# Side-chain swaps in an antibody Fv against a Shewanella zinc-ribbon protein

Target, a zinc-ribbon domain-containing protein from Shewanella: MLFIIGMDKQHEHLMPLLETHCHRCNEVTQWHLWKEIEKASLLFIPVWRFTPDYLLVCEQCHDPVKLPREFGKALLEVDNHNDANQAELEALIDKEQHRSRIRP

Starting antibody Fv: VH: QVQLVQSGAEVKKPGASVKVSCRASGYTFTSYLMHWVRQAPGQGLEWMGWSHLNTGPTNYTQKFQGRVTLTTDTSINTAYMELSRLRPDDTAVYYCAREETGFFGKYRFDPWGQGTLVTVSS VL: QSVLTQPPSASGSPGQSVTISCTGTSNDVLGRRSVSWYQHHPGKAPKLMIYEVSKRPSGVPDRFSGSKSGNTASLTVSGLQAEDEADYYCNSRGPFYTGVFGGGTKLTVL

This is the structural model for those sequences.
């Protein structure tokens, strides 16, 4: 008997990551790396877990920025905490927050 | 009430490795960071790194890159700091300290372990 | 090479007040970063005295107070007592959520 398929998202805090400007808060804030896992349920029983997504989330306003999966996974390694990746993270934040906020 | 209990003092020769344990007694959530801080004789406190007790991530200063390994065993609420290729200037008291993490963390270390003296001599 | 600078020593007589400073580098603005203060008696574990610039955890006497102005945080110990003689460290965050301690200040009660 198959008649109810549910789709849920589960979030897991992974680590505090960088401090950088949040355009919604208009100040420098702490950003956190989160894991997002989508699950399928059959009659409210979880039966499948999809490949995780990674989110960068502002500590103050909770505004999320979705990261490319391989980039998000790489940030779990301390060797990838460097100036180039900080610049890329800042660019992603800028791009996503301006896309949703400001139209010239 | 949470207490952090560290393993006993160790004496090592240069080139060896040491592994210090830090066991949390009482109720401990895996949403904590375990920090490692050392103090060499006549010196101040030096932050080494942290490990997330449940999800696996670690962080540490570049000074210890390639020499420090931070691990956890969640089944016994114990964090480990391993320092390899020991030098005499690694002689220090090593502390573990807990930080609550998450959106409402306050960036403070409380409680601290009692400290573990590691002596590196020829 | 600490990014947080403290005087190496401070002193006062019983009953007086002493202030210990903690100054960030010119490119490390403390205006938005939390500062914590730790008391360390030799042979014991460090103890949290102040967090979030000015807050006291339960069990810390109110004669310990913290403040921050610009790029300098301050710990003030009023009504000095003999047991206040210890080393005091400021602490803040570094890049990618690393930790940074000041060099420490030895407080002597005369």
């Amino acid at each position: 008997m198959l008649f109810i398929i549910g789709m849920d998202k589960q979030h897991e805090h992974l680590m505090p990551l960088l401090e950088t400007h949040c355009h919604r808060c208009n100040e420098v804030t702490q950003w956190h790396l989160w894991k997002e896992i989508e699950k399928a349920s059959l009659l409210f029983i979880p039966v499948w877990r999809f490949t995780p997504d990674y989110l960068l989330v502002c500590e103050q306003c909770h505004d999320p920025v979705k990261l490319p999966r391989e980039f998000g996974k790489a940030l779990l390694e301390v060797d990838n905490h460097n100036d180039a990746n900080q610049a890329e993270l800042e660019a992603l934040i800028d791009k996503e927050q301006h896309r949703s906020r400001i139209r010239p | 009430q949470v207490q952090l209990v560290q393993s006993g003092a160790e004496v090592k020769k240069p080139g060896a490795s040491v592994k210090v344990s830090c066991r949390a007694s009482g109720y401990t959530f895996t949403s904590y960071l375990m920090h490692w801080v050392r103090q060499a004789p006549g010196q101040g406190l030096e932050w080494m790194g942290w490990s997330h007790l449940n999800t696996g991530p670690t962080n540490y200063t570049q000074k210890f890159q390639g020499r420090v390994t931070l691990t956890t065993d969640t089944s016994i609420n114990t964090a480990y700091m391993e320092l390899s290729r020991l030098r005499p200037d690694d002689t220090a008291v090593y502390y573990c300290a807990r930080e609550e993490t998450g959106f409402f963390g306050k960036y403070r270390f409380d409680p601290w372990g009692q400290g573990t003296l590691v002596t590196v001599s020829s | 090479q600490s990014v947080l600078t403290q005087p190496p020593s401070a002193s006062g007589s019983p009953g007086q007040s002493v202030t210990i400073s903690c100054t960030g580098t010119s490119n490390d603005v403390l205006g938005r970063r939390s500062v914590s203060w730790y008391q360390h008696h030799p042979g014991k574990a460090p103890k949290l005295m102040i967090y979030e610039v000015s807050k006291r955890p339960s069990g810390v006497p109110d004669r310990f107070s913290g403040s921050k102005s610009g790029n300098t945080a301050s710990l003030t110990v009023s009504g000095l007592q003999a047991e206040d003689e210890a080393d005091y460290y400021c602490n803040s965050r570094g890049p990618f959520y690393t930790g940074v301690f000041g060099g420490g200040t030895k407080l002597t009660v005369l």

The site comprised target strand residues from Glu12 to Glu19 and between Val28 and Trp34, a loop around Glu59, and helix and loop residues between Leu75 and Leu89. Numbering is sequential along each chain rather than following an antibody scheme. All structures and binding outcomes were predicted, with no experimental measurements behind them. Each set of swaps was made on, and compared with, the working design, meaning the best sequence up to that point.

## Light-chain glycine 31 to arginine, proline 95 to tryptophan and phenylalanine 96 to methionine

These swaps were computed to be strongly unfavorable. Of the three original residues, only light-chain Phe96, in CDR-L3, had made steady contacts, resting against target Leu17, His81, Asn82 and Gln86. The variant could not be placed reliably, leaving its contacts unknown, and the starting sequence remained the working design.

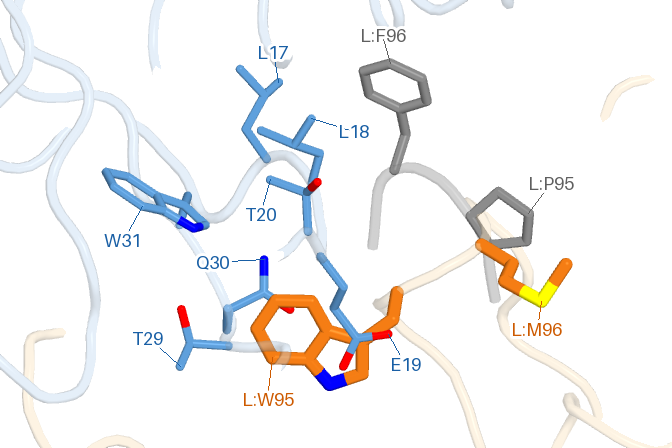
Light-chain Met96 and Trp95 (orange) and the old side chains (gray) are overlaid on the earlier pose near target Leu17, Glu19 and Gln30 (blue). Here and below, any dashes link polar atoms that lie close in one sampled model; the text goes by what most predictions agree on, which may be fewer bonds.

## Heavy-chain threonine 55 to valine and phenylalanine 103 to serine; light-chain phenylalanine 96 to leucine

The combination was predicted to be highly deleterious and was dropped. Heavy-chain Thr55, in CDR-H2, had hydrogen-bonded to the target Leu14 backbone, while heavy-chain Phe103, in CDR-H3, had covered target Trp34, Val57 and His62. A hydroxyl and two aromatic rings were removed together, and no dependable pose emerged.

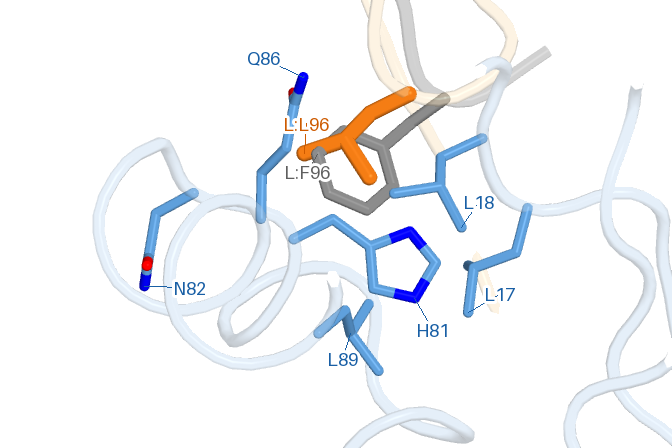
Light-chain phenylalanine 96 to leucine is shown with target Leu17, His81 and Gln86.

## Heavy-chain threonine 55 to isoleucine and threonine 101 to tyrosine; light-chain tyrosine 97 to phenylalanine

Computed to be very unfavorable, this design was discarded. Light-chain Tyr97 had lain against target Pro16 and Gln30, and heavy-chain Thr101 had grazed target His13 and Pro16. Lost hydroxyls or added bulk may have mattered, but the new pose was too uncertain to tell.

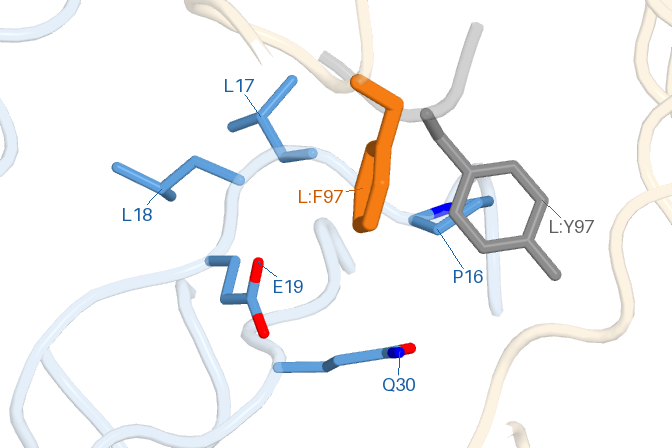
Light-chain tyrosine 97 to phenylalanine appears beside target Pro16 and Gln30.

## Heavy-chain asparagine 59 to leucine; light-chain arginine 32 to lysine and phenylalanine 96 to isoleucine

The effect was predicted to be severely deleterious. Heavy-chain Asn59 had brushed target Val78 and His81, and light-chain Arg32, in CDR-L1, had leaned on target Val28. Losing the well-contacted light-chain Phe96 ring was a plausible cause, although no reliable model supported it.

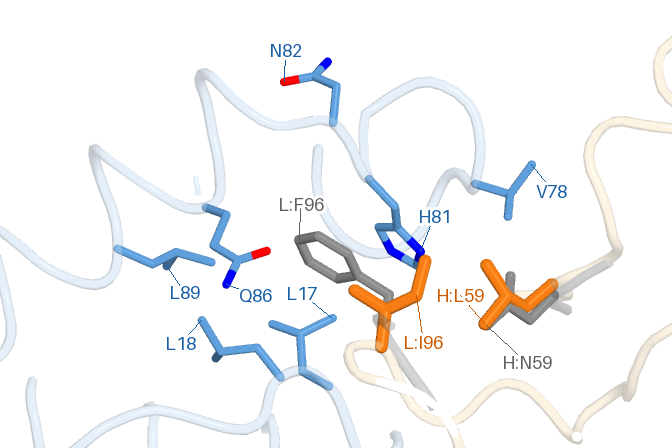
New light-chain Ile96 and heavy-chain Leu59 are overlaid near target Leu17, Val78 and His81.

## Heavy-chain tryptophan 50 to tyrosine; light-chain arginine 93 to asparagine and phenylalanine 96 to asparagine

This set was computed to be markedly unfavorable. Heavy-chain Trp50 had contacted target Met15, and light-chain Arg93 had formed a salt bridge with target Glu19, which neutral asparagine could not reproduce. The variant's placement was unresolved.

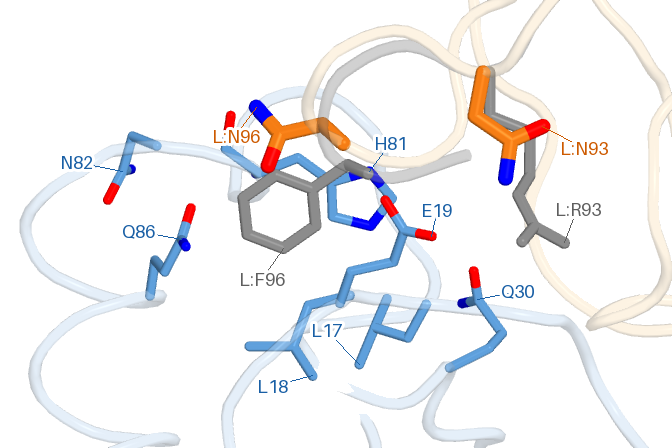
New light-chain Asn93 and Asn96 are overlaid near target Leu17, Glu19 and His81.

## Light-chain arginine 93 to tryptophan, phenylalanine 96 to threonine and tyrosine 97 to methionine

Together these swaps were predicted to be strongly deleterious. They removed the CDR-L3 charge that had paired with target Glu19 and both rings beside target Pro16 and Leu17. No trustworthy pose showed what replaced those contacts.

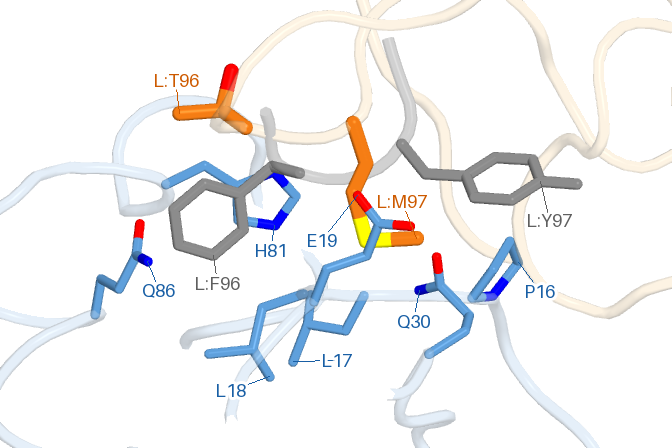
New light-chain Thr96 and Met97 are overlaid near target Pro16, Leu17 and Gln30.

## Heavy-chain asparagine 54 to aspartate; light-chain arginine 32 to leucine and phenylalanine 96 to aspartate

The result was computed to be highly unfavorable. Heavy-chain Asn54 had lightly touched target Glu12, so aspartate there might have been repelled, while light-chain Asp96 would have brought a charge beside target Leu17. Both explanations were tentative, as the complex was poorly defined.

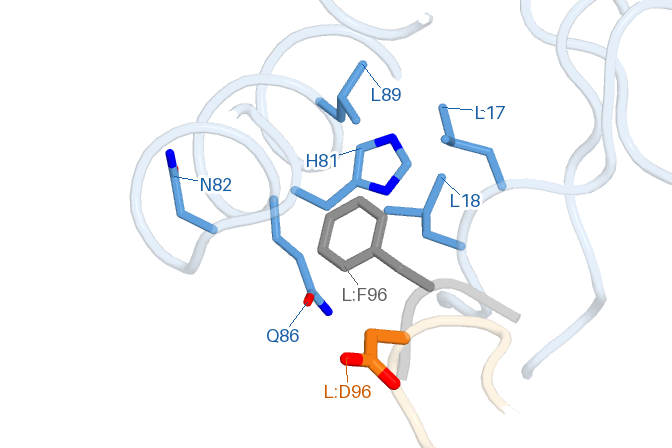
Light-chain phenylalanine 96 to aspartate is overlaid near target Leu17, His81 and Leu89.

## Heavy-chain asparagine 59 to arginine; light-chain phenylalanine 96 to tyrosine and tyrosine 97 to glutamate

This design was predicted to be severely deleterious. Light-chain position 96 stayed aromatic, but the neighboring ring against target Pro16 and Gln30 became an acid, possibly a poor match near target Glu19. The new contacts could not be established.

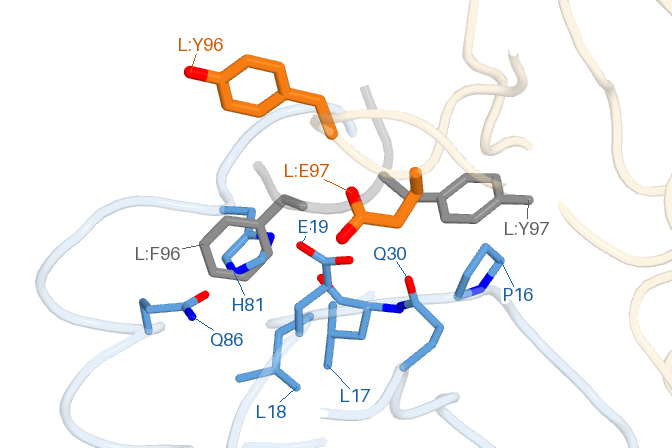
New light-chain Tyr96 and Glu97 appear with target Pro16, Glu19 and Gln30.

## Heavy-chain histidine 52 to tyrosine and proline 57 to isoleucine; light-chain phenylalanine 96 to glutamine

These changes were computed to be very unfavorable, leaving the starting sequence in place. Heavy-chain His52 had skimmed target His13 and Leu14, and heavy-chain Pro57 had rested on target Leu14 and Met15. Without a reliable pose, disturbance of CDR-H2 could not be distinguished from loss of the light-chain ring.

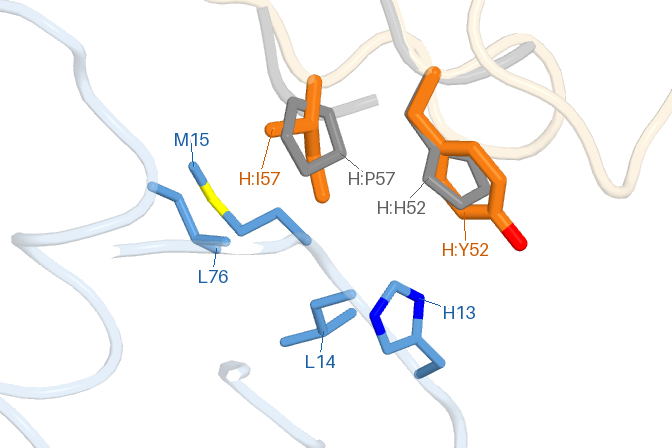
New heavy-chain Tyr52 and Ile57 are overlaid near target His13, Leu14 and Met15.

## Heavy-chain threonine 101 to valine, phenylalanine 103 to lysine and tyrosine 107 to arginine

These CDR-H3 swaps were predicted to be strongly beneficial, and all three entered the working design. Heavy-chain Arg107 formed a salt bridge with target Glu59, whereas tyrosine had lacked a steady contact. Heavy-chain Lys103 gave up the phenylalanine's packing on target Trp34, Val57 and His62 and lay loosely by target Glu59 and Gln60. Heavy-chain Val101 only grazed target His13. Added positive charge probably suited the acidic loop, though no swap was isolated.

Elsewhere, heavy-chain Pro57 exchanged target Met15 for Leu76, heavy-chain Thr55 moved its hydrogen bond from the target Leu14 backbone to that of His13, and light-chain Arg33 lost its packing against target Glu19 but kept the salt bridge.

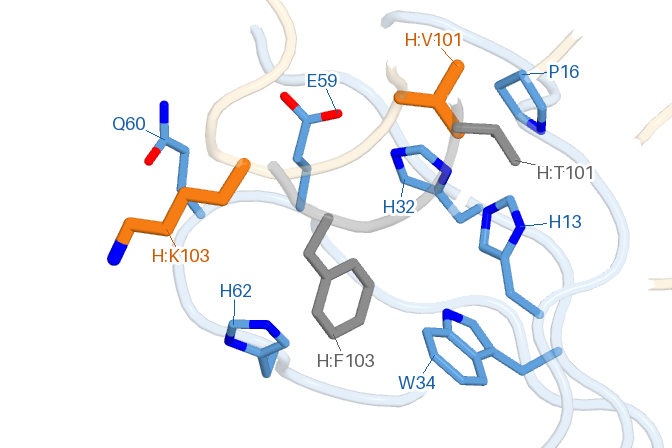
New heavy-chain Val101 and Lys103 appear with target His13, Trp34, Glu59 and Gln60.

## Light-chain glycine 31 to arginine, proline 95 to tryptophan and phenylalanine 96 to methionine, with the new CDR-H3

The repeated set was again computed to be strongly unfavorable. Light-chain Phe96 had retained its contacts in the working design, and light-chain Pro95 had just reached target Gln86. Even with the altered heavy chain, the variant found no convincing pose.

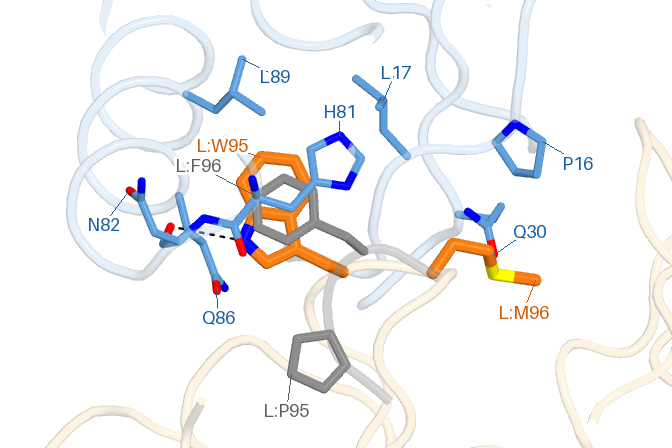
New light-chain Trp95 and Met96 appear with target Leu17, His81 and Gln86.

## Heavy-chain threonine 55 to tryptophan and glycine 102 to arginine; light-chain arginine 33 to phenylalanine

Predicted to be highly deleterious, these swaps were not kept. They replaced heavy-chain Thr55, bonded to the target His13 backbone, and light-chain Arg33, paired with target Glu19. Heavy-chain Gly102 had sat near target His32 and Glu59, but whether arginine reached that acid was unresolved.

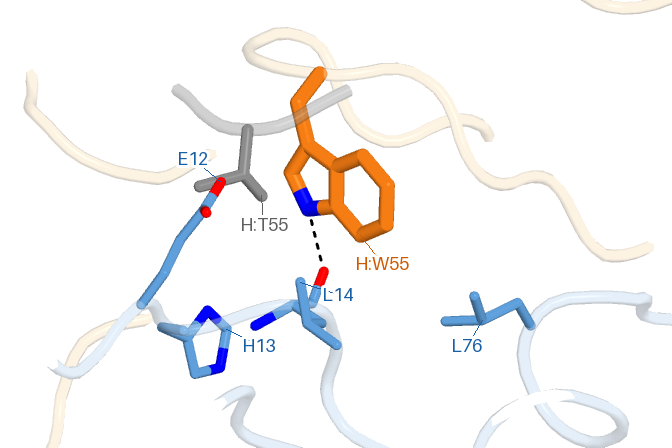
Heavy-chain threonine 55 to tryptophan is shown with target Glu12, His13 and Leu14.

## Heavy-chain leucine 33 to isoleucine and lysine 103 to arginine; light-chain arginine 33 to alanine

This combination was computed to be markedly unfavorable. The heavy-chain swaps were conservative, one in CDR-H1 against target Pro16 and the other near target Glu59. Loss of the light-chain salt bridge to target Glu19 was therefore a possible cause, though the pose was uncertain.

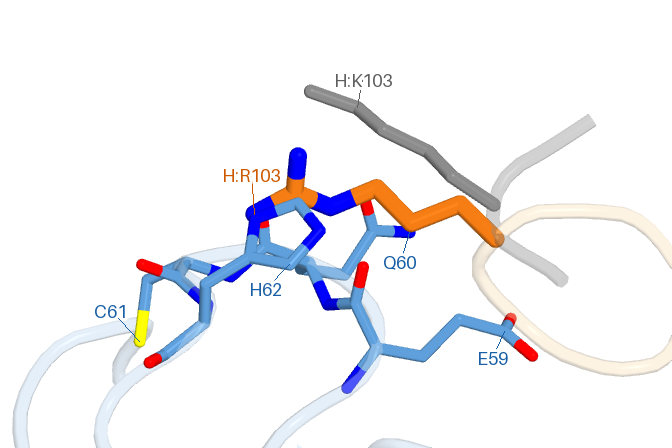
Heavy-chain lysine 103 to arginine is overlaid near target Glu59, Gln60 and His62.

## Heavy-chain leucine 33 to phenylalanine and proline 57 to arginine; light-chain arginine 32 to leucine

A large deleterious effect was predicted. Heavy-chain Pro57 had nestled against target Leu14 and Leu76, a nonpolar patch probably ill-suited to arginine, and heavy-chain Phe33 may have crowded target Pro16. Light-chain Arg32 had made only marginal contacts. The variant could not be positioned confidently.

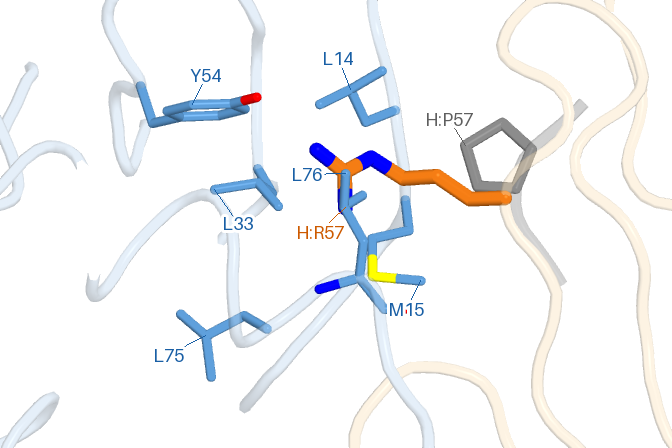
Heavy-chain proline 57 to arginine is overlaid near target Leu14, Met15 and Leu76.

## Heavy-chain serine 31 to alanine and threonine 55 to valine; light-chain phenylalanine 96 to isoleucine

The design was computed to be very unfavorable and was set aside. Heavy-chain Ser31 had scarcely met target His13, making heavy-chain Thr55 and light-chain Phe96 the likelier losses. No dependable structure was available to check this.

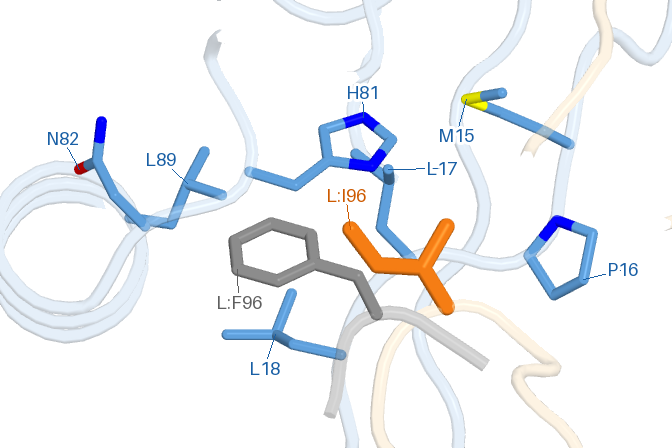
Light-chain phenylalanine 96 to isoleucine is overlaid near target Leu17, His81 and Asn82.

## Heavy-chain glycine 102 to phenylalanine and arginine 107 to methionine; light-chain phenylalanine 96 to tryptophan

These swaps were predicted to be beneficial and were carried forward. Light-chain Trp96 kept target Leu17, His81 and Gln86, lost Asn82, and reached Leu75, Asn85 and Leu89. Heavy-chain Phe102 settled against target His13, His32 and Trp34, where glycine had offered little. Heavy-chain Met107 lost the salt bridge to target Glu59, but heavy-chain Lys106 took it up.

Heavy-chain Val101 also gained packing against target His13, as did light-chain Arg93 against target Glu19. Broader aromatic contact probably explained the gain, although the contributions of the two new aromatic residues could not be separated.

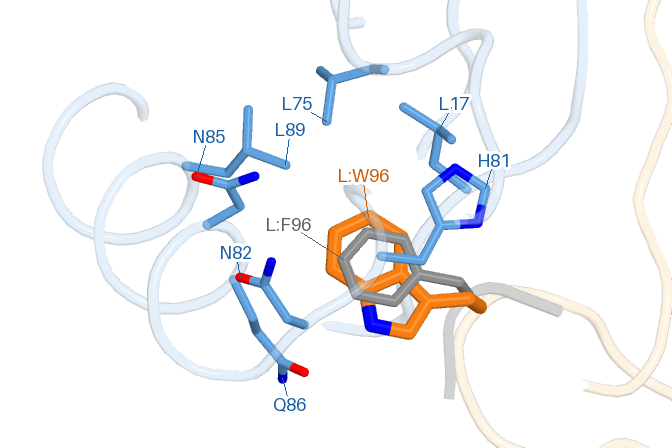
Light-chain phenylalanine 96 to tryptophan is shown with target Leu17, Leu75, His81 and Leu89.

## Heavy-chain threonine 55 to phenylalanine; light-chain arginine 93 to lysine and tyrosine 97 to tryptophan

The outcome was computed to be strongly unfavorable, so the working design stood. Light-chain Lys93 preserved arginine's contacts with target Glu19 and Gln30. Heavy-chain Phe55 and light-chain Trp97 kept their packing but lost hydrogen bonds to the backbones of target His13 and Leu17, respectively. Heavy-chain His52 also lost its bonds to target His13, and heavy-chain Phe102 left target His32. A new bond from the heavy-chain Gly105 backbone to target Glu59 apparently did not compensate.

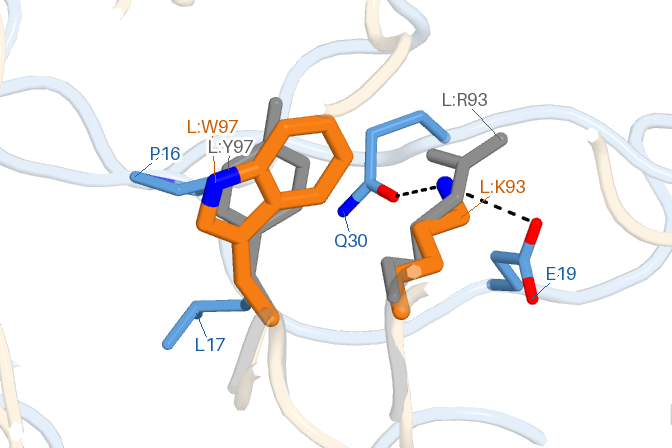
New light-chain Lys93 and Trp97 appear with target Pro16, Leu17, Glu19 and Gln30.

## Heavy-chain histidine 52 to leucine, proline 57 to valine and valine 101 to serine

This set was predicted to be deleterious and was not adopted. Heavy-chain Leu52 lacked histidine's hydrogen bonds to target His13, heavy-chain Val57 kept target Met15 but lost Leu14 and Leu76, and heavy-chain Ser101 no longer contacted target His13. Heavy-chain Leu33 and Thr55 also lost contacts, suggesting a general loosening along the strand.

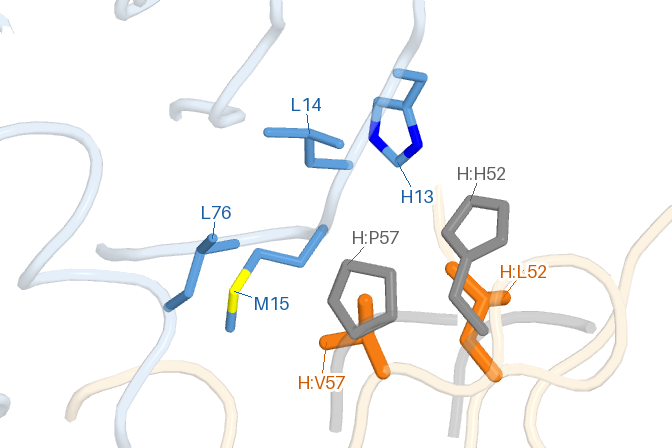
New heavy-chain Leu52 and Val57 appear with target His13, Leu14, Met15 and Leu76.

## The final design and what the predictions favored

The best design carried heavy-chain Val101, Phe102, Lys103 and Met107 with light-chain Trp96. It was computed to be far more favorable than the start, with a confidently predicted interface.

Final sequence: VH: QVQLVQSGAEVKKPGASVKVSCRASGYTFTSYLMHWVRQAPGQGLEWMGWSHLNTGPTNYTQKFQGRVTLTTDTSINTAYMELSRLRPDDTAVYYCAREEVFKFGKMRFDPWGQGTLVTVSS VL: QSVLTQPPSASGSPGQSVTISCTGTSNDVLGRRSVSWYQHHPGKAPKLMIYEVSKRPSGVPDRFSGSKSGNTASLTVSGLQAEDEADYYCNSRGPWYTGVFGGGTKLTVL

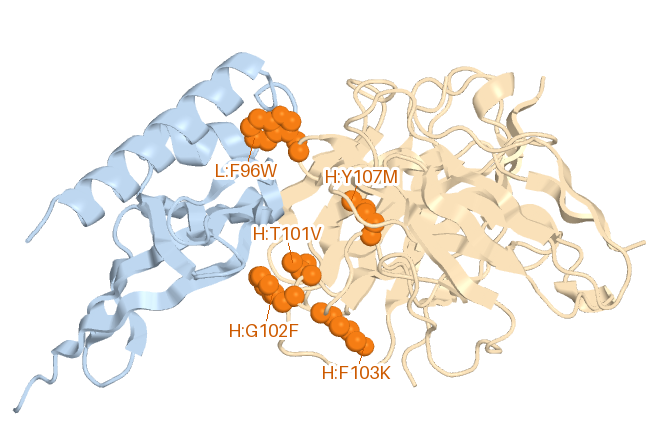
The final complex shows the target in pale blue, the antibody in pale orange and side chains changed from the start as orange spheres.

The predictions favored large aromatic residues at two patches: light-chain Trp96 between target Leu17 and the helices, and heavy-chain Phe102 against target His13, His32 and Trp34. They also favored positive partners for target acids, with light-chain Arg33 and Arg93 at Glu19 and a basic CDR-H3 residue, finally heavy-chain Lys106, at Glu59.

Along the target strand, the preferred design kept hydrogen bonds from heavy-chain His52 and Thr55 and the light-chain Tyr97 backbone, with nonpolar packing from heavy-chain Leu33, Trp50, Pro57 and Val101. Heavy-chain framework residues Tyr60 and Gln65 contacted target Val78 and Asp79.

The predictions disfavored combinations that made light-chain position 96 nonaromatic, removed a charge paired with target Glu19, or replaced heavy-chain His52, Thr55 or Pro57 or light-chain Tyr97. Because every design changed three residues at once, these preferences for individual positions remained inferences.